Editing a nanobody against a nuclear transport factor 2 family protein

The target, a nuclear transport factor 2 family protein from a Dehalococcoidia bacterium (possibly just one domain of it): MSQDEDRIAMLRRLYEAFNRRDIDAVLPMLTEDIDWPNMMERTRAVGHDEVRAYWEYQFTQVSPNVEPVAFEIDEDRVLVAVHQVIRALDGSIRSNTHIAHAYAFDGPLIASMHVYANMDDAWAGED

The starting nanobody: DVQLVESGGGLVQPGGSLRLSCAASESVSSRNIMAWYRQGPGEQRELVAVIARSGIPDYADSVKGRFTISRDNAKNMVYLLMSNLRPEDTAVYYCNRWPGEPWGQGTQVTVSS

Modelled complex:
């Protein structure tokens, strides 16, 4: 399989694991110094401990479901078209959005992720 | 500026096949994730298939293995080949760029004996 195919396959597994709340399955896909968005506080979570703490807290507040719809390759990044449904813990829908994720890699591991309002913004944000 | 025209629908027997076509402008088809959606009677519109700019496809579970999305960027066309059709596939089918708006008239597919 090509590097792009391997990265896409890993990302599919990442979303599946996240949606079942399996943090332990996701962390090994991330670099030691992973840079991940904390969308609840509008800041960054850096490293495995901060990412775990953020996700554990998030799951006590809301129930996100994040479905990858399509994958695009932009040189060494993978851009993902995402359908995100966030439910309250009682199951009521709080939001239903179509957004974009951009992943950068260090070798076989994810080094950073950024959230964009749409795919056009993700393409433009390739700084 | 978004101009998308769906065609190829019709009446077909269960187990039959149809090929839907979507004519789009170059700027729409070549620069976007293209998708087929459908809406059955009294139902919400659902995503059926997508194709990335690179040509990577993805499908709803309900059609996986039976439907094939493809694109021809030289002709600014997107296609949906539907095989082994079932009555449950009866719907108006829409082509659009993901995540889709505004919507056109679509093309009706009716699967009935």
């Amino acid at each position: 399989m090509s590097q792009d195919e391997d990265r896409i396959a890993m990302l599919r597994r990442l979303y599946e694991a996240f949606n079942r709340r399996d943090i332990d399955a996701v962390l090994p896909m991330l670099t030691e110094d992973i840079d991940w968005p904390n969308m609840m506080e509008r800041t960054r979570a850096v490293g495995h401990d901060e990412v775990r703490a953020y996700w554990e807290y998030q799951f006590t507040q809301v129930s996100p479901n994040v479905e990858p719809v399509a994958f695009e390759i932009d040189e060494d990044r993978v851009l993902v078209a995402v359908h995100q449904v966030i439910r309250a813990l009682d199951g009521s829908i709080r939001s239903n959005t179509h957004i974009a994720h951009a992943y950068a890699f260090d070798g076989p591991l994810i080094a950073s992720m950024h959230v964009y309002a749409n795919m056009d913004d993700a393409w433009a944000g390739e700084d | 500026d978004v101009q998308l025209v769906e065609s190829g629908g019709g009446l077909v027997q269960p187990g039959g096949s149809l090929r839907l076509s979507c004519a789009a402008s170059e700027s729409v088809s070549s620069r976007n994730i293209m998708a087929w959606y459908r809406q059955g009677p009294g139902e919400q519109r659902e995503l059926v298939a997508v194709i990335a700019r690179s040509g990577i496809p993805d499908y709803a579970d309900s059609v996986k293995g039976r439907f094939t999305i493809s694109r021809d960027n030289a002709k600014n066309m997107v296609y949906l080949l539907m095989s082994n059709l079932r009555p449950e596939d009866t719907a108006v089918y829409y082509c659009n760029r993901w995540p889709g708006e505004p919507w056109g008239q679509g093309t009706q597919v009716t699967v009935s004996s």

The site lay mainly along the target's strand residues Glu67 to Ile73, with Ala81, Val82 and His98 on other strands and Arg12, Met119 and Trp123 in helices. The nanobody met it with Ile33 from CDR1, several CDR2 residues, and Trp98 and Pro99 from CDR3. Numbering runs sequentially along each chain and follows no antibody scheme.

Every structure and outcome here reflects how a prediction model saw the interface, and none was measured in a lab. Each mutant was built on and compared with the working design, meaning the best one up to that point.

1. Put simply, R53N was predicted to make the nanobody stick to the target more tightly. In CDR2, Arg53 had made a backbone hydrogen bond to the target's Glu72 and lain against Glu72 and Trp123. Asn53 kept the hydrogen bond and gave up the packing, while the binder's Arg31 took over at Trp123. The backbone bond was probably what mattered here, and the shorter side chain may have left room for Arg31. R53N went into the working design.

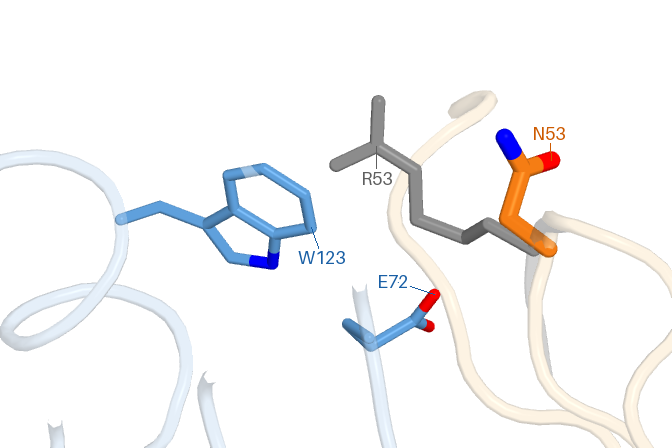
R53N beside the target's Glu72 and Trp123, with the old side chain in gray, the new one in orange and target residues in blue. These views use one predicted model apiece and draw its polar contacts as dashes; some don't hold up in repeat predictions, and the text doesn't count them.

2. For S54D, the predicted effect on binding was strongly unfavorable. Ser54, in CDR2, had only grazed the target's Phe71 and Glu72, yet with aspartate there the model could not place the nanobody with confidence. A likely reason is repulsion between the new carboxylate and Glu72, which shows how even a lightly engaged position can be sensitive to charge. Ser54 stayed.

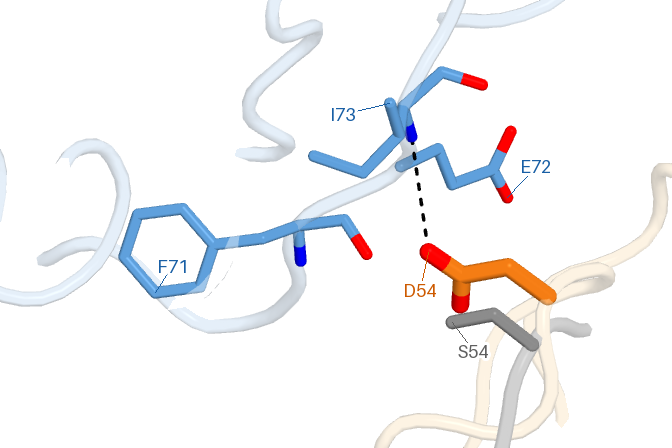
S54D with the target's Phe71, Glu72 and Ile73.

3. The predicted verdict on V50S was a roughly equivalent binder. Val50, in CDR2, had rested against the target's Val69. Ser50 kept that contact and added a hydrogen bond to the Val69 backbone, and the binder's framework Leu47 also came against Val69. The new bond may only have offset the loss of hydrophobic surface and the cost of taking a hydroxyl out of water. The working design kept Val50.

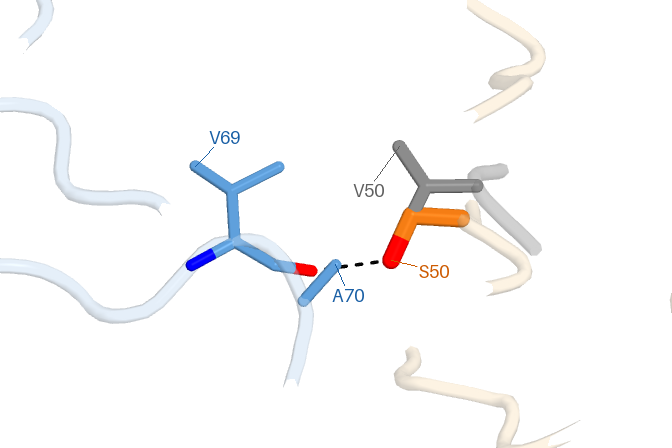
V50S with the target's Val69 and Ala70.

4. Given I33M, the model expected greatly diminished binding. Ile33, in CDR1, had nestled against the target's Ala70 and Met119, whereas the methionine mutant had no reliable modelled position. Both side chains are hydrophobic and similar in volume, so shape seems the likelier issue: isoleucine is compact and branches near the backbone, while methionine is long and flexible. The edit was dropped.

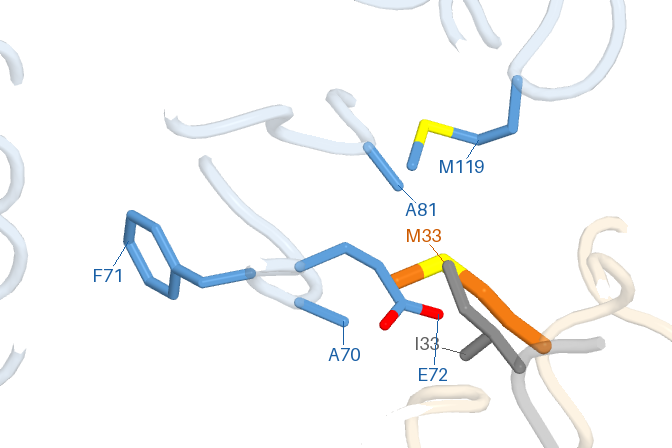
I33M among the target's Ala70, Phe71, Glu72, Ala81 and Met119.

5. With P99F, the nanobody's predicted grip on the target loosened sharply. Pro99, in CDR3, had sat against the target's His98, and phenylalanine left the model without a trustworthy complex. Proline restricts the backbone, so replacing it may have unsettled the loop that presents the binder's Trp98 to the target's Val69, Ala81, Val82 and His98. Pro99 was retained.

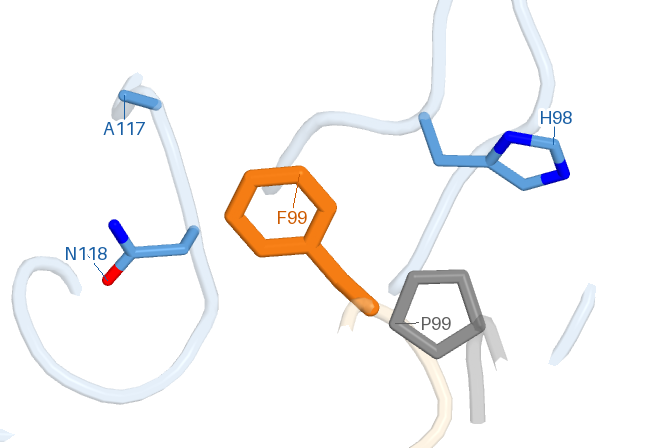
P99F near the target's His98, Ala117 and Asn118.

6. Basically, A52L + P99Y pushed predicted binding a long way down. Ala52, in CDR2, had lain against the target's Glu72 and Pro99 against its His98, but the mutant gave no dependable arrangement to compare with. Leucine may have crowded the strand, although losing the proline could have been enough, as mutant 5 suggested. The pair therefore said little about position 52 itself, and neither edit was kept.

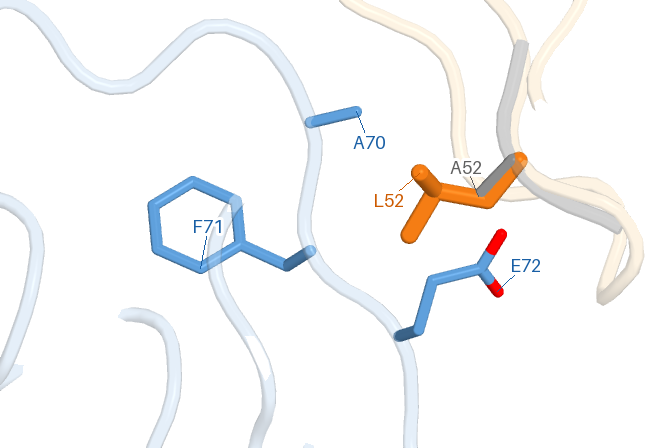
A52L near the target's Ala70, Phe71 and Glu72, with the mutant laid onto the earlier design's pose.

7. In short, D58N made the nanobody hold the target more tightly in the prediction. Asp58, in CDR2, had formed a salt bridge with the target's Arg12. Asn58 still hydrogen bonded to Arg12, and it also bonded to the backbone of Pro68 and Val69 and leaned on Val69. An amide can donate hydrogen bonds as well as accept them, while a carboxylate only accepts. Engaging the strand's backbone was apparently worth more than the charge pair, and D58N joined R53N in the working design.

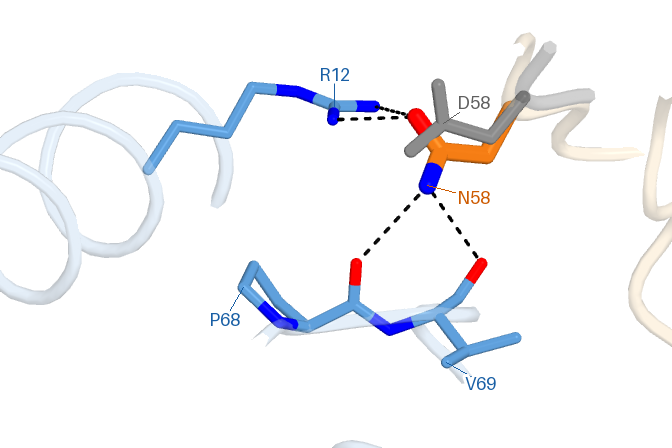
D58N with the target's Arg12, Pro68 and Val69.

8. I33F came out as unfavorable for predicted binding. Phe33 kept isoleucine's contacts with the target's Ala70 and Met119 and reached on to Glu72 and Trp123. Elsewhere, the binder's Ser54 gained a hydrogen bond to Glu72, Pro57 gained a backbone one to Arg12, and Val50 shifted from Val69 to Ala70. However, the binder's Trp98 lost the target's Val82, and Pro99 lost His98. The larger ring seems to have moved the nanobody at the expense of CDR3, so touching more of the target locally did not help. Ile33 stayed.

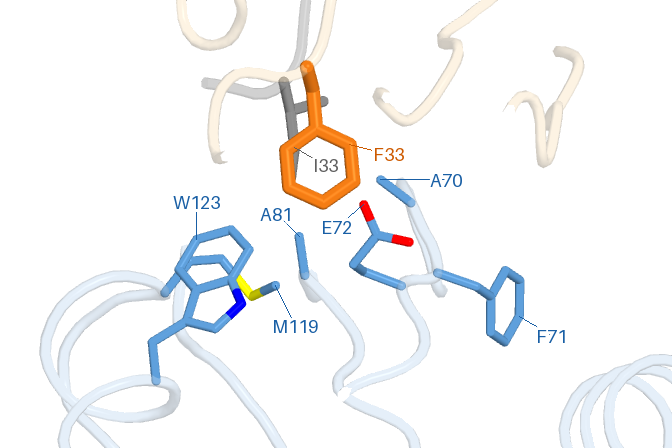
I33F among the target's Ala70, Phe71, Glu72, Ala81, Met119 and Trp123.

9. On R31K, the model's verdict was a binder about as good as before. Lys31, in CDR1, lay against the target's Trp123 as Arg31 had, and the binder's Leu47 picked up a contact with Val69. Both arginine and lysine offer a long chain with a positive tip, which generally suits a tryptophan ring and may explain why they were interchangeable. The working design kept Arg31.

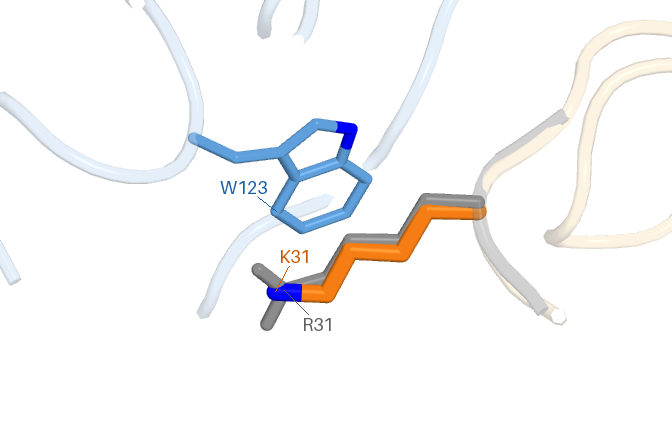
R31K beside the target's Trp123.

10. With R31V + I33W, the model expected binding to fall steeply. The old CDR1 residues had covered the target's Trp123 (Arg31) and Ala70 and Met119 (Ile33), and the new pair produced no credible docking. Valine may be too short to reach Trp123, and tryptophan is bulkier than the phenylalanine that had already fared poorly at 33. The two effects could not be separated, and both edits were discarded.

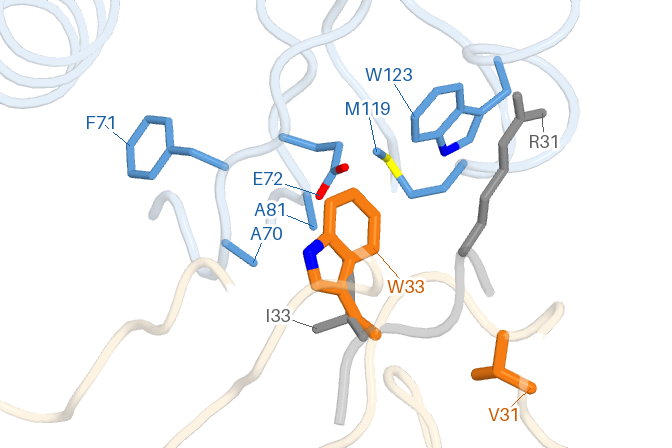
R31V + I33W with the target's Ala70, Phe71, Glu72, Ala81, Met119 and Trp123.

11. I33H left the nanobody with a much looser predicted grip. The model could not settle on a complex once a polar ring replaced the isoleucine beside the target's Ala70 and Met119. Taken with the methionine and phenylalanine results, this suggested a spot that needs both hydrophobicity and a compact, branched shape. Ile33 remained.

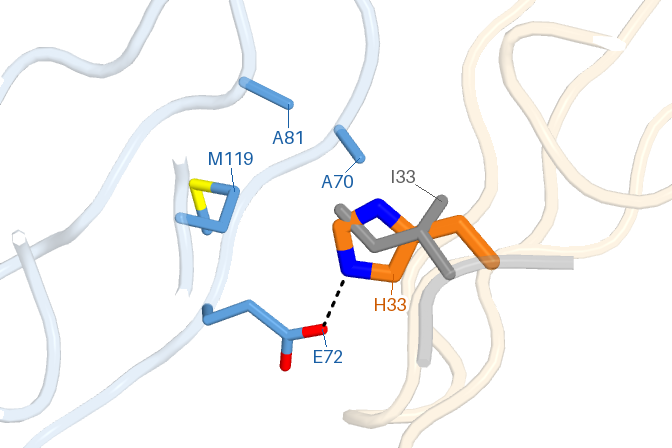
I33H among the target's Ala70, Glu72, Ala81 and Met119.

12. Basically, V50S + P57K pushed predicted binding upward. Ser50 again touched the target's Val69 and hydrogen bonded to its backbone. Pro57, also in CDR2, had only brushed Arg12, whereas Lys57 made a backbone hydrogen bond to it. Nearby, the binder's Leu47 met Val69, Ile56 met Phe71, and Ser54 exchanged its backbone bond to Glu72 for one from its side chain. CDR2 may have settled better along the strand, and nothing pointed to a role for lysine's charge. V50S alone had been neutral, but that was before D58N, and P57K was never tried alone, so the credit belongs to the pair. Both entered the working design.

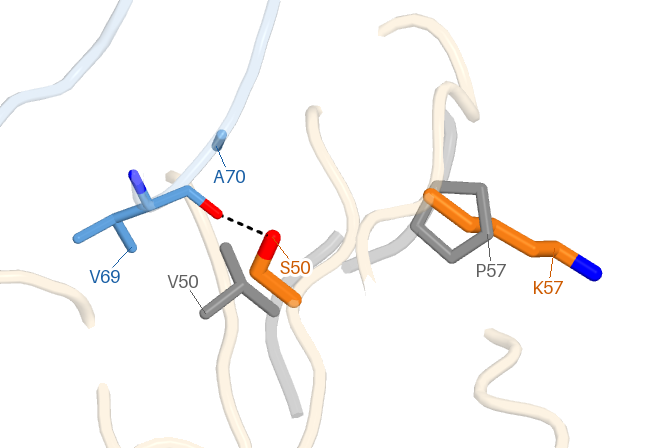
V50S + P57K, with the target's Val69 and Ala70 drawn.

13. Put simply, R31T + S50M was predicted to make the nanobody stick far less tightly. Arg31 had been against the target's Trp123 and Ser50 bonded to the Val69 backbone, and with both replaced the binding mode became uncertain. Threonine may fall short of Trp123, and methionine lacks the hydroxyl and may be too long for a space that suited valine and serine. Either could have been responsible, and neither was carried forward.

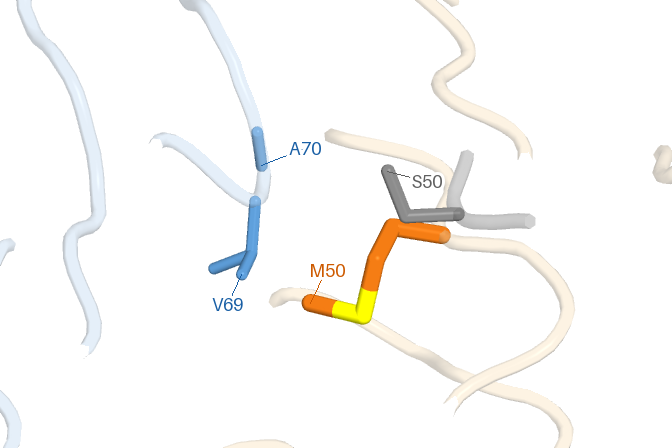
S50M with the target's Val69 and Ala70.

14. The computed effect of I56N on binding was unfavorable. Ile56, in CDR2, had been tucked against the target's Ile8, Phe71, Glu72 and Ile73, a largely hydrophobic patch where helix meets strand. Asn56 gave that up for a hydrogen bond to the Phe71 backbone. Unlike at position 58, the amide here displaced well-buried nonpolar surface, which the bond presumably could not repay. Ile56 was kept.

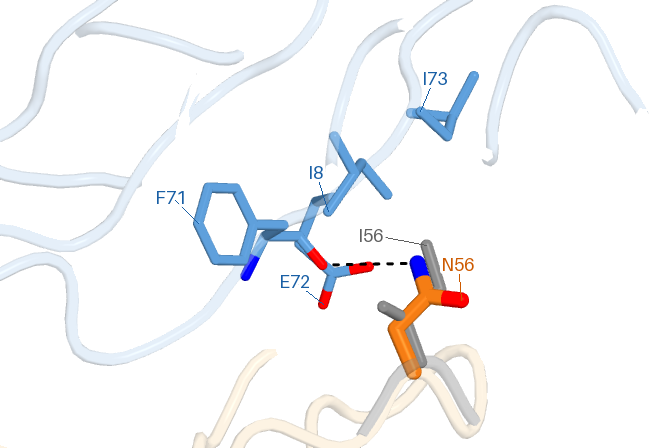
I56N with the target's Ile8, Phe71, Glu72 and Ile73.

15. For P99H, the predicted verdict was a severely impaired binder. The new histidine still lay against the target's His98, as the proline had, so the contacts did not explain the drop. Loss of proline's hold on the CDR3 backbone remained a plausible cause. The edit was set aside.

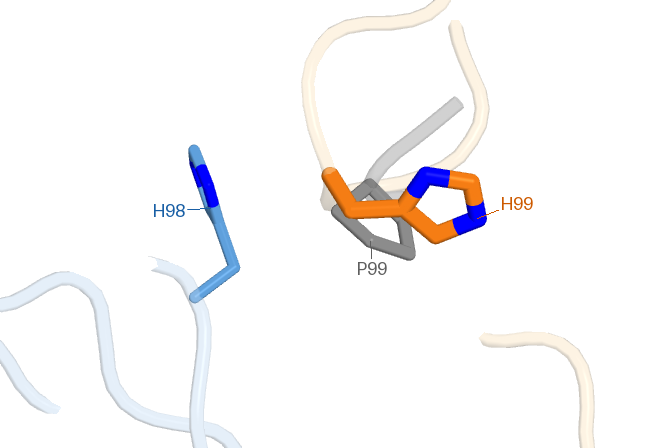
P99H beside the target's His98.

16. Given P99A, the model expected binding that was heavily diminished. Where Pro99 had met the target's His98, alanine left no convincing placement at all. Since a small side chain fared as badly as the large ones, crowding alone could not account for this position, and proline's ring and backbone restraint were the likelier requirement. Pro99 stayed.

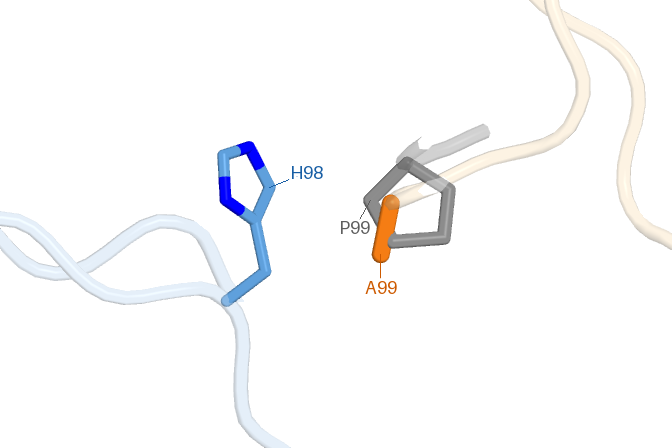
P99A beside the target's His98.

The best design overall was mutant 12, carrying V50S + R53N + P57K + D58N, all in CDR2. It was predicted to bind far better than the starting nanobody, with a confidently modelled interface.

Its sequence: DVQLVESGGGLVQPGGSLRLSCAASESVSSRNIMAWYRQGPGEQRELVASIANSGIKNYADSVKGRFTISRDNAKNMVYLLMSNLRPEDTAVYYCNRWPGEPWGQGTQVTVSS

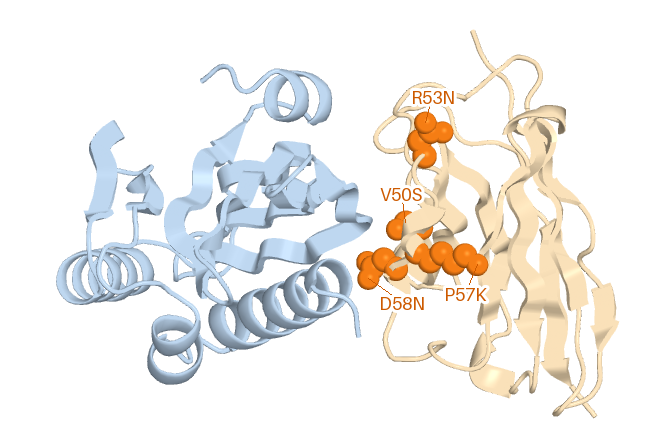
The whole final complex, with the target in pale blue, the binder in pale orange and the side chains that differ from the start as orange spheres.

For this target, the predictions favored a CDR2 that follows the strand from Pro68 to Glu72 with small, neutral hydrogen bonding residues. Binder position 58 did better as an amide, linking Arg12 to the strand's backbone. Asn53 held Glu72 through its backbone and Ser54 through its hydroxyl, with Ala52 close alongside. Ser50 at Val69 and Lys57 at Arg12 were favored as a pair.

Around those bonds, the predictions favored closely fitted packing: isoleucine at binder position 33 for Ala70 and Met119, isoleucine at 56 for the patch around Ile8 and Phe71, and arginine or lysine at 31 for Trp123. CDR3 did best with proline at 99 beside Trp98, which covered the target's Val69, Ala81, Val82 and His98 but was never varied. The binder's framework Asp61, also untested, ended up near the like-charged Glu16 of the target.

The predictions argued against an acid at 54, longer or ring-bearing side chains at 33, a polar residue at 56 and every replacement tried for Pro99. Short residues at 31 and bulkier ones at 50 or 52 were also suspect, though they were only tried alongside other edits.